The target was a DUF2288 domain-containing protein from Pseudomonadota, and its modelled binding site spanned helical segments and neighbouring strands.

Target sequence: MNGTETPGEIYRAKINLETAQIAWKELQRFFAGGKALMVSADLDLVEVAFQISEDNAAQVQQWMVAGKLAKVTDQQAASWFEADAMVWAVVVSPWVLVQYSGRLQ

Starting binder, a nanobody (VHH) of 121 residues: QLQLVESGGGLVQAGGSMRLSCAASGTISNYIMGWHRQAPGKQRELVARIIADATYYDDSVKGRFTISRDNTKNTVYLQMNSLKVEDTAVYYCAAEDVRDDFTRSGDYDYWGQGTQVTVSS

Here is the predicted structure of the unmutated complex.
Amino acid sequence: MNGTETPGEIYRAKINLETAQIAWKELQRFFAGGKALMVSADLDLVEVAFQISEDNAAQVQQWMVAGKLAKVTDQQAASWFEADAMVWAVVVSPWVLVQYSGRLQ
Amino acid sequence: QLQLVESGGGLVQAGGSMRLSCAASGTISNYIMGWHRQAPGKQRELVARIIADATYYDDSVKGRFTISRDNTKNTVYLQMNSLKVEDTAVYYCAAEDVRDDFTRSGDYDYWGQGTQVTVSS
Repeated sequence: MNGTETPGEIYRAKINLETAQIAWKELQRFFAGGKALMVSADLDLVEVAFQISEDNAAQVQQWMVAGKLAKVTDQQAASWFEADAMVWAVVVSPWVLVQYSGRLQ
Repeated sequence: QLQLVESGGGLVQAGGSMRLSCAASGTISNYIMGWHRQAPGKQRELVARIIADATYYDDSVKGRFTISRDNTKNTVYLQMNSLKVEDTAVYYCAAEDVRDDFTRSGDYDYWGQGTQVTVSS
């Protein structure tokens, strides 16, 4: 560390520590409740979680119009379920943000 | 139920400009609005999307096309400049309700009937 970190840097680090790789099958209650959000692979999951937690509507809307942030669809959920897919996940209450990790099993 | 009607299509020479309009039957402020196009023998493809002030463009139209909206007239526009023959297609307006905070990525609730744009060389 450079000695002093900003509050945003500290909070991002907390989000990073809370980010875990988990089987998609473990997240079915979030998906069933409409609370699972897919994050495109070309985005930084920690940064997305941070901006949602900060209520940055402008940035979130930009990701939504680009199709990079959206609810997990029934088709995607079924595909991940059948494949026993692993995802990176972090909770930003009441949401779980998921990003496909490229791993199966 | 929201109805969408496109207008403004027609024949234009390459290099020309054209403005499409999409009139909605009701309030559009809570929708992602988008333009798609389908050329003969090809799949329908995204052209542009808008929510509030946020916009997105397909790479093939960036710098040439501009999406905008007028919520007081419940109308979405697509300004198309520097038109190319490959822009020839039927153009469709689409709307997705976002009152649930987040989209279902490209899962539009309503579609217009389309307007033909033909770009001649």

Residues are numbered sequentially along each chain, not by an antibody scheme. The helical part of the target site comprised Ile52, Val60, Gln61, Gln62, Met64, Val65 and Ala66. The strands supplied Leu37, Leu69, Ala70, Lys71 and Trp95, and a loop supplied Thr73. Each mutant carried one binder substitution and was compared with the parent sequence, meaning the best design at that point. All structures and effects on binding were computed, and none was tested experimentally.

## Asparagine in place of Arg49

Arg49, in the binder's CDR2 loop, lay against target Val65 and hydrogen-bonded to its backbone. The mutant was predicted to bind far more weakly than the parent sequence. No reliable binding pose emerged. Asparagine can donate hydrogen bonds, but was probably too short to reach the same backbone.

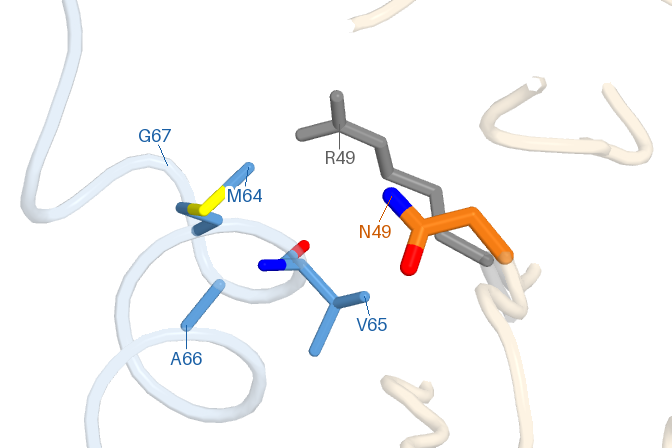
Asparagine (orange) in place of Arg49 (gray), overlaid on the parent's pose, with target Met64, Val65, Ala66 and Gly67 in blue. Throughout, dashed lines are the polar contacts of just the one model drawn; the description keeps to bonds found in a majority of the models.

## Leucine in place of Tyr56

Tyr56 in CDR2 rested on target Val65 and Ala66. The substitution was classed as strongly reducing predicted affinity, and the complex could not be modelled with confidence. A flat aromatic ring may cover these small nonpolar side chains better than branched leucine does.

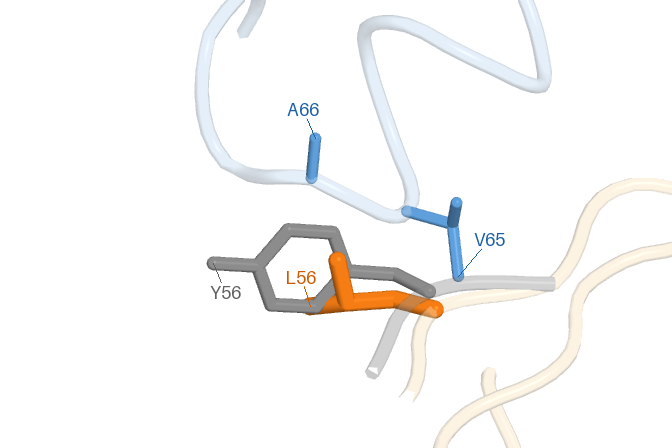
Leucine in place of Tyr56, with target Val65 and Ala66.

## Alanine in place of Arg104

Arg104, in the binder's CDR3 loop, lay alongside target Lys71. With alanine, the modelled interaction was essentially unaffected, and the parent sequence was retained. Ala104 only grazed target Ala70, Lys71 and Thr73, while binder Asp101 gained packing and a salt bridge with Lys71. The arginine side chain appeared dispensable, perhaps because this new pairing compensated.

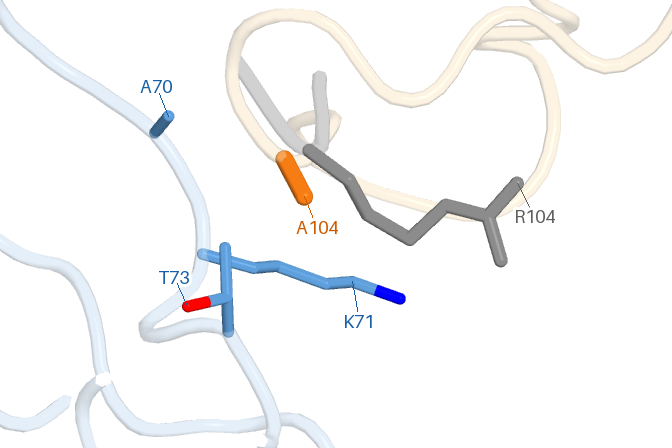
Alanine in place of Arg104, with target Ala70, Lys71 and Thr73.

## Methionine in place of Arg49

This substitution replaced the arginine that touched target Val65 and bonded to its backbone. The result was a large loss in predicted binding, with no dependable pose. Methionine keeps much of arginine's length but lacks its charge and hydrogen-bond donors, suggesting that a long side chain alone was insufficient.

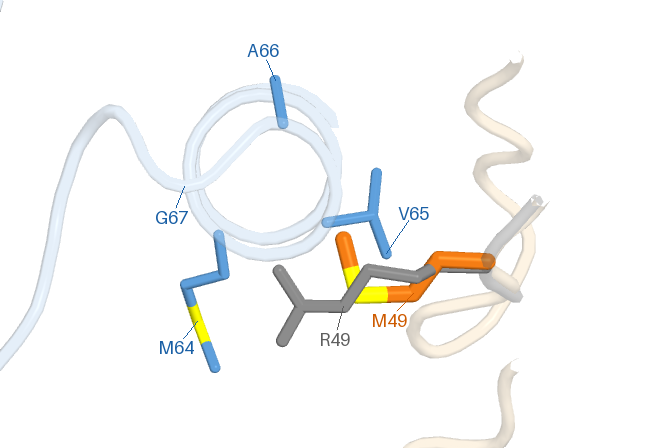
Methionine in place of Arg49, overlaid on the parent's pose, with target Met64 to Gly67.

## Leucine in place of Ala54

Ala54 in CDR2 sat against Gln61, Gln62 and Val65 of the target helix. The mutant was predicted to bind much more weakly than the parent sequence, and its placement was uncertain. A methyl group already reached the helix here, so leucine probably crowded it.

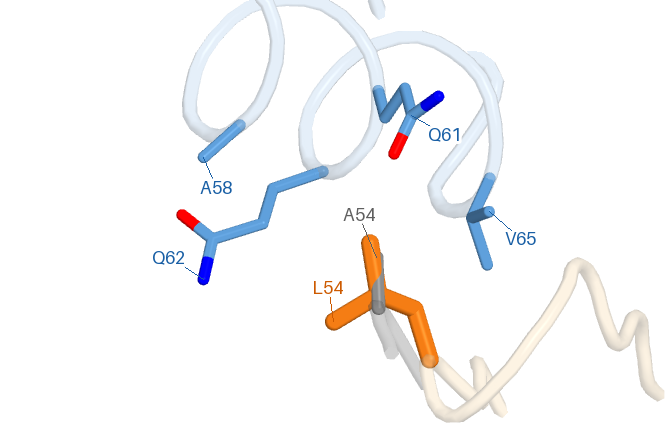
Leucine in place of Ala54, with target Ala58, Gln61, Gln62 and Val65.

## Tyrosine in place of Arg49

An aromatic side chain replaced the arginine that engaged target Val65. The substitution sharply reduced computed affinity and left no trustworthy pose. Together with asparagine and methionine, tyrosine suggested that this position needed arginine's combination of reach, flexibility and a charged, hydrogen-bonding tip.

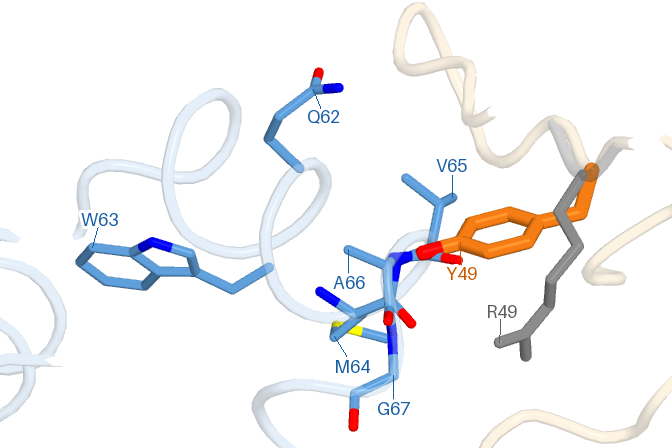
Tyrosine in place of Arg49, overlaid on the parent's pose, with target Gln62 to Gly67.

## Leucine in place of Arg104

Leucine replaced the CDR3 arginine lying against target Lys71. Interaction with the target was predicted to be strongly disfavoured, and no convincing complex was obtained. Because alanine had been tolerated, the penalty probably came from leucine's branched, nonpolar bulk more than from the lost charge.

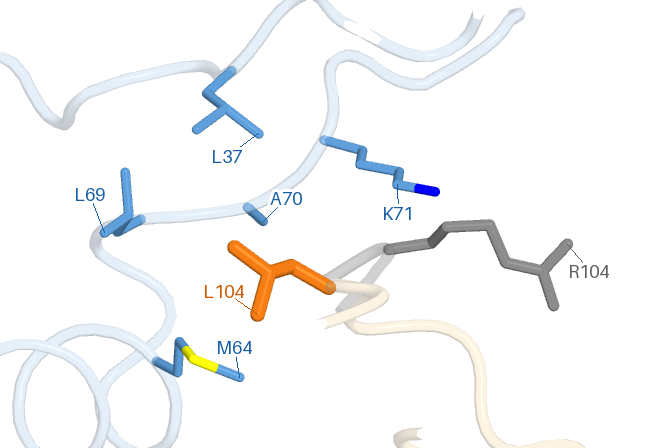
Leucine in place of Arg104, overlaid on the parent's pose, with target Leu37, Met64, Leu69, Ala70 and Lys71.

## Tryptophan in place of Phe102

Phe102 in CDR3 occupied a largely hydrophobic patch formed by target Leu37, Val60, Met64, Leu69, Lys71 and Trp95. Predicted binding showed a loss relative to the parent sequence. The pose was unresolved, but the larger indole ring may have exceeded the space available.

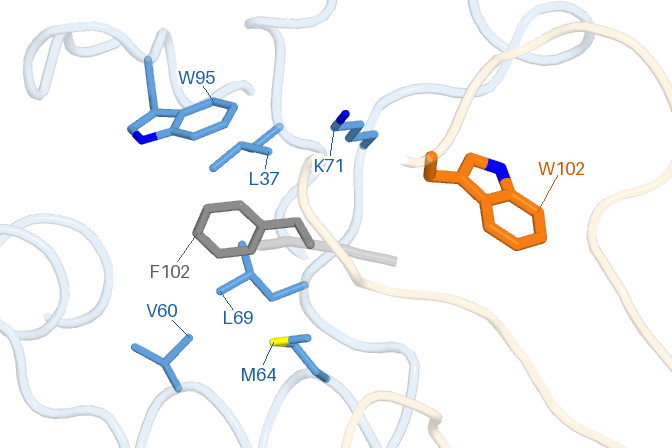
Tryptophan in place of Phe102, overlaid on the parent's pose, with target Leu37, Val60, Met64, Leu69, Lys71 and Trp95.

## Methionine in place of Ile51

Ile51 in CDR2 contacted target Gln61 and Val65. The mutant was predicted to bind more tightly and became the parent sequence. Met51 kept the Gln61 contact and exchanged Val65 for target Met64, which binder Ile32 now also touched. Removing isoleucine's branch next to the backbone may have let the side chain settle better against the helix.

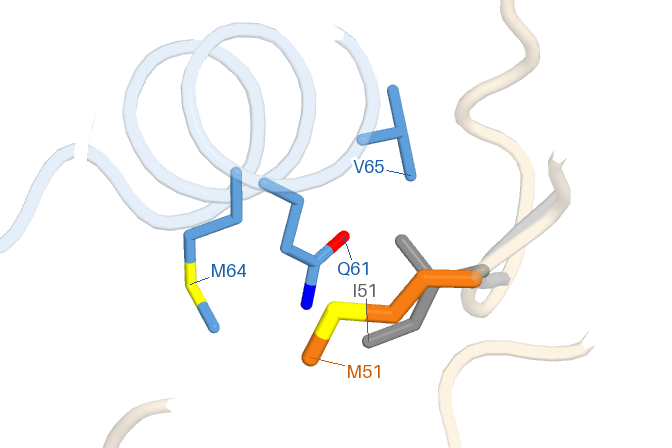
Methionine in place of Ile51, with target Gln61, Met64 and Val65.

## Serine in place of Thr103

Thr103 in CDR3 formed a backbone-to-backbone hydrogen bond with target Lys71. The substitution enhanced predicted affinity and was carried forward with Met51. Ser103 kept the bond, while packing was lost between binder Asp101 and target Trp95, and between binder Arg104 and target Lys71. These contacts did not explain the gain, although a smaller side chain might sit more easily beside the strand.

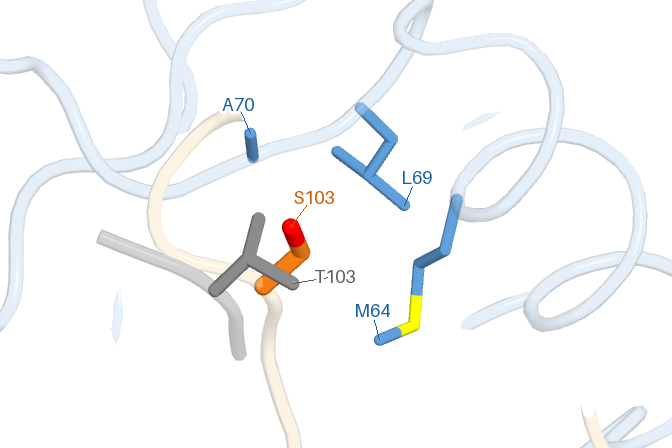
Serine in place of Thr103, with target Met64, Leu69 and Ala70.

## Methionine in place of Asp100

In the new parent sequence, Asp100 in CDR3 formed a salt bridge with target Lys71. With methionine, the modelled interaction was disfavoured. The binder shifted, and Met100 met target Leu37 and Trp95, while binder Phe102 lost both of these and target Leu69. Besides removing a charge pair, methionine appeared to compete with Phe102 for the hydrophobic patch.

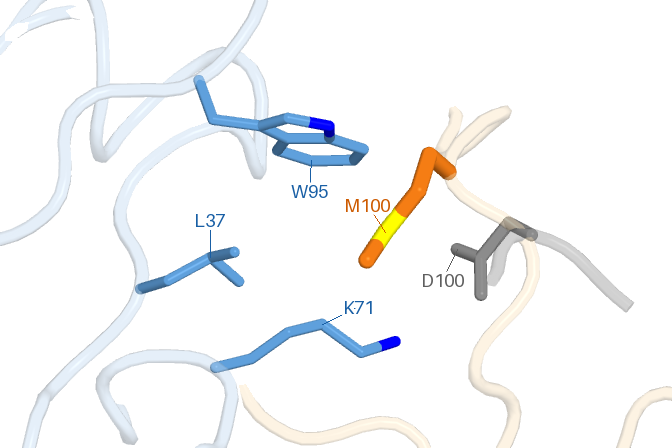
Methionine in place of Asp100, with target Leu37, Lys71 and Trp95.

## Leucine in place of Met51

Binder Met51 lay against target Gln61 and Met64. The result for predicted binding was a gain, and Leu51 entered the parent sequence. Leucine touched the same residues, so the contacts offered no explanation. Like methionine, it lacks isoleucine's branch next to the backbone, but it is less flexible and may give up less freedom on binding.

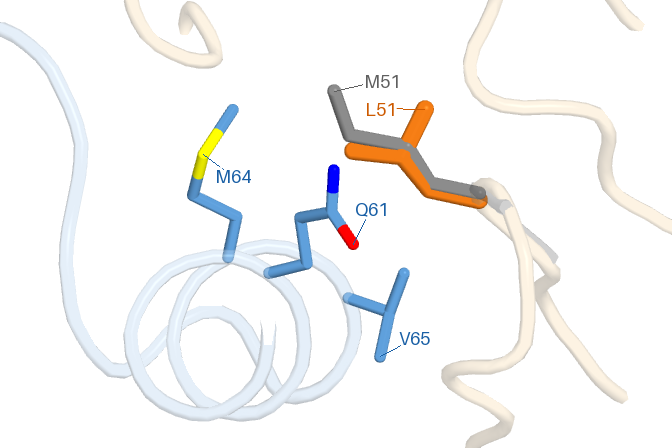
Leucine in place of Met51, with target Gln61, Met64 and Val65.

## Leucine in place of Arg104, with Leu51 and Ser103 present

By this stage, binder Arg104 only brushed target Lys71 and Thr73. The mutant was predicted to bind more weakly than the parent sequence. Leu104 packed against Thr73, the salt bridge to Lys71 passed from binder Asp101 to Asp100, and binder Ser103 lost contact with target Met64. Leucine seemed to gain its contact by disturbing the rest of the loop.

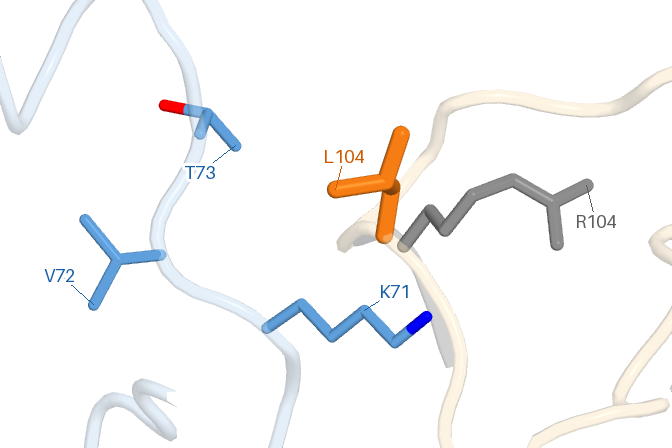
Leucine in place of Arg104, with target Lys71, Val72 and Thr73.

## Tyrosine in place of Ala54

Binder Ala54 still touched target Gln61, Gln62 and Val65. The substitution greatly reduced predicted affinity. Tyr54 kept both glutamines but traded Val65 for target Ala58. Elsewhere, binder Ile32 reached target Met64, binder Arg49 bonded to the Met64 backbone, and binder Leu51 touched Val65. However, binder Asp101 lost its salt bridge to target Lys71, and binder Ser103 lost Met64. Accommodating the ring probably compromised the fit of CDR3.

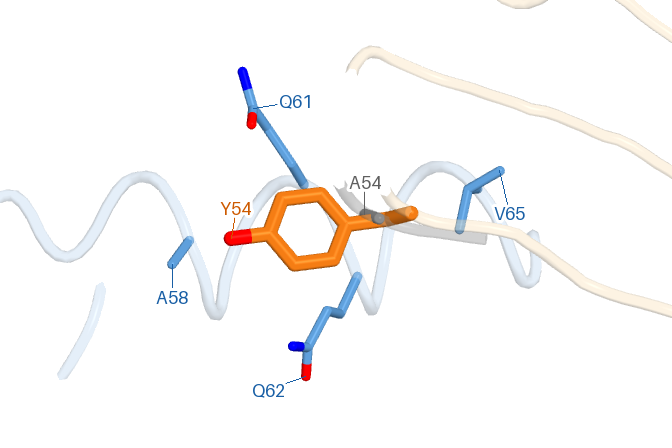
Tyrosine in place of Ala54, with target Ala58, Gln61, Gln62 and Val65.

## Glutamine in place of Ala54

A flexible polar residue replaced the alanine facing target Gln61, Gln62 and Val65. The interaction was predicted to be disfavoured. Gln54 also traded Val65 for target Ala58. Target Met64 gained binder Ile32 but lost Ser103, and target Lys71 paired with binder Asp100 instead of Asp101. Aliphatic, aromatic and polar replacements had all fared worse than alanine, pointing to size as the likely constraint.

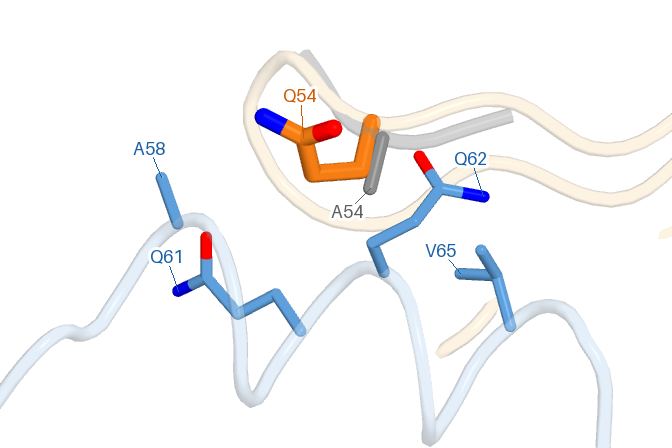
Glutamine in place of Ala54, with target Ala58, Gln61, Gln62 and Val65.

## Methionine in place of Ser103

Binder Ser103 touched target Met64 and shared a backbone hydrogen bond with target Lys71. Computed binding showed a loss relative to the parent sequence. Met103 made no persistent contact with the target. In keeping with the advantage of serine over threonine, a larger side chain probably hindered the close approach of the two backbones.

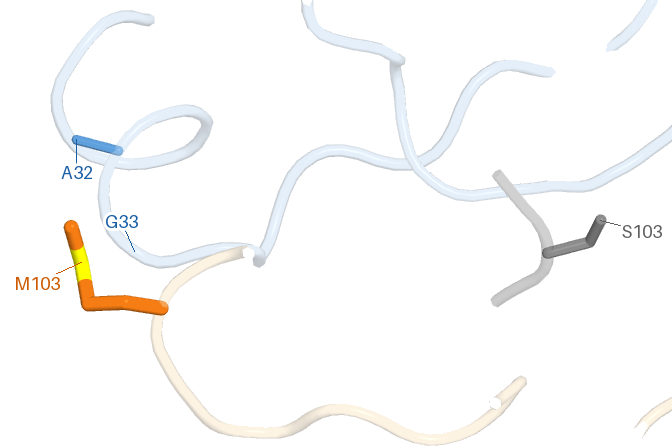
Methionine in place of Ser103, with the parent overlaid on the mutant's pose and target Ala32 and Gly33 shown.

## Leucine in place of Phe102

Binder Phe102 nestled among target Leu37, Val60, Met64, Leu69 and Trp95. The mutant was predicted to bind far more weakly. The pose moved, Leu102 held no stable target contact, and binder Ser103 lost both its packing and its backbone bond. Binder Asp101 switched from target Lys71 to Lys35. New contacts from binder Ile32 to target Met64 and from binder Asp100 to target Lys71 did not compensate. Taken with the tryptophan result, this suggested that a ring of phenylalanine's size anchored the loop.

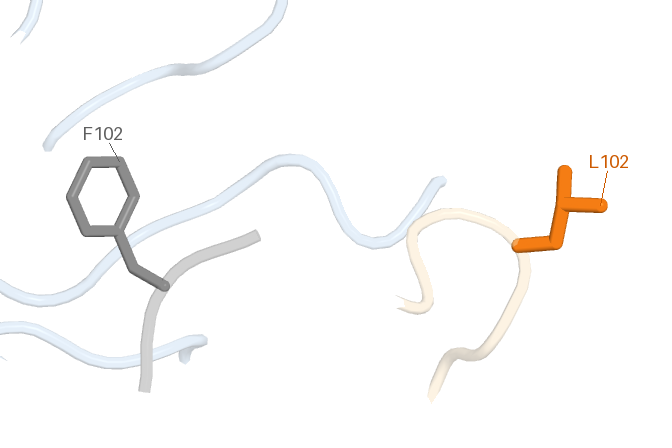
Leucine in place of Phe102, with the parent overlaid on the mutant's pose and no target residue near enough to draw.

## Glycine in place of Ser105

Ser105 in CDR3 made only glancing contact with target Ala70, Lys71 and Thr73. The substitution enhanced predicted affinity and was kept. Gly105 merely skimmed Ala70, and binder Val98 lost contact with target Met64. The contacts did not account for the gain, though glycine may have allowed a less strained loop conformation.

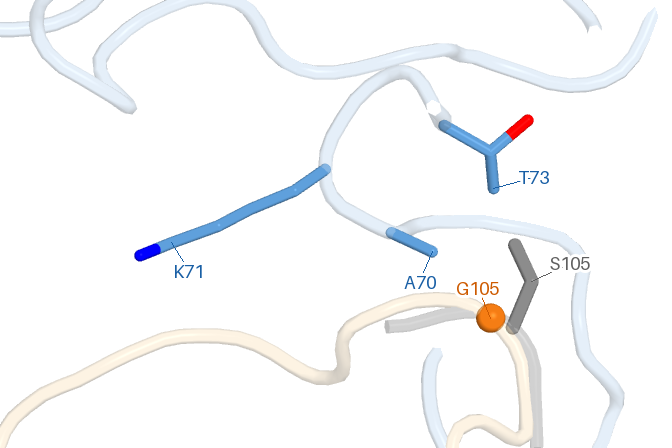
Glycine in place of Ser105, with target Ala70, Lys71 and Thr73.

## Final design and interface preferences

The best design carried leucine in place of Ile51, serine in place of Thr103 and glycine in place of Ser105. Its predicted binding was far better than that of the starting binder, and its interface was modelled with confidence.

Final sequence: QLQLVESGGGLVQAGGSMRLSCAASGTISNYIMGWHRQAPGKQRELVARILADATYYDDSVKGRFTISRDNTKNTVYLQMNSLKVEDTAVYYCAAEDVRDDFSRGGDYDYWGQGTQVTVSS

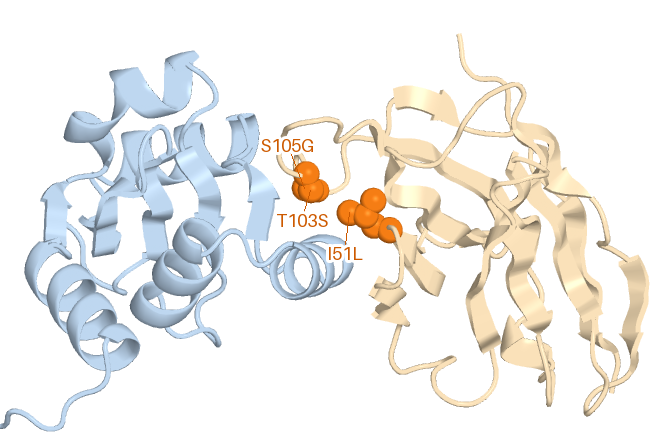
The final complex, with the target in pale blue, the binder in pale orange and the side chains that differ from the start as orange spheres.

In CDR3, the predictions favoured phenylalanine at binder position 102, which in the final model contacted target Leu37, Ile52, Val60, Met64, Leu69 and Trp95. Beside it, they favoured a small serine at 103, touching target Met64 and pairing its backbone with target Lys71, and glycine at 105. Binder Asp101 supplied the final salt bridge to Lys71, although it was never itself substituted. Position 104 tolerated alanine in the starting design.

Against the target helix, the predictions favoured a long, charged arginine at binder position 49, a nonpolar leucine at 51, a small alanine at 54 and an aromatic tyrosine at 56, together covering target Gln61, Gln62, Val65 and Ala66. They argued against replacing binder Arg49, Tyr56 or Phe102, enlarging the side chains at 54 or 103, and placing bulky nonpolar residues at 100 or 104, where new contacts came at the expense of existing ones in CDR3.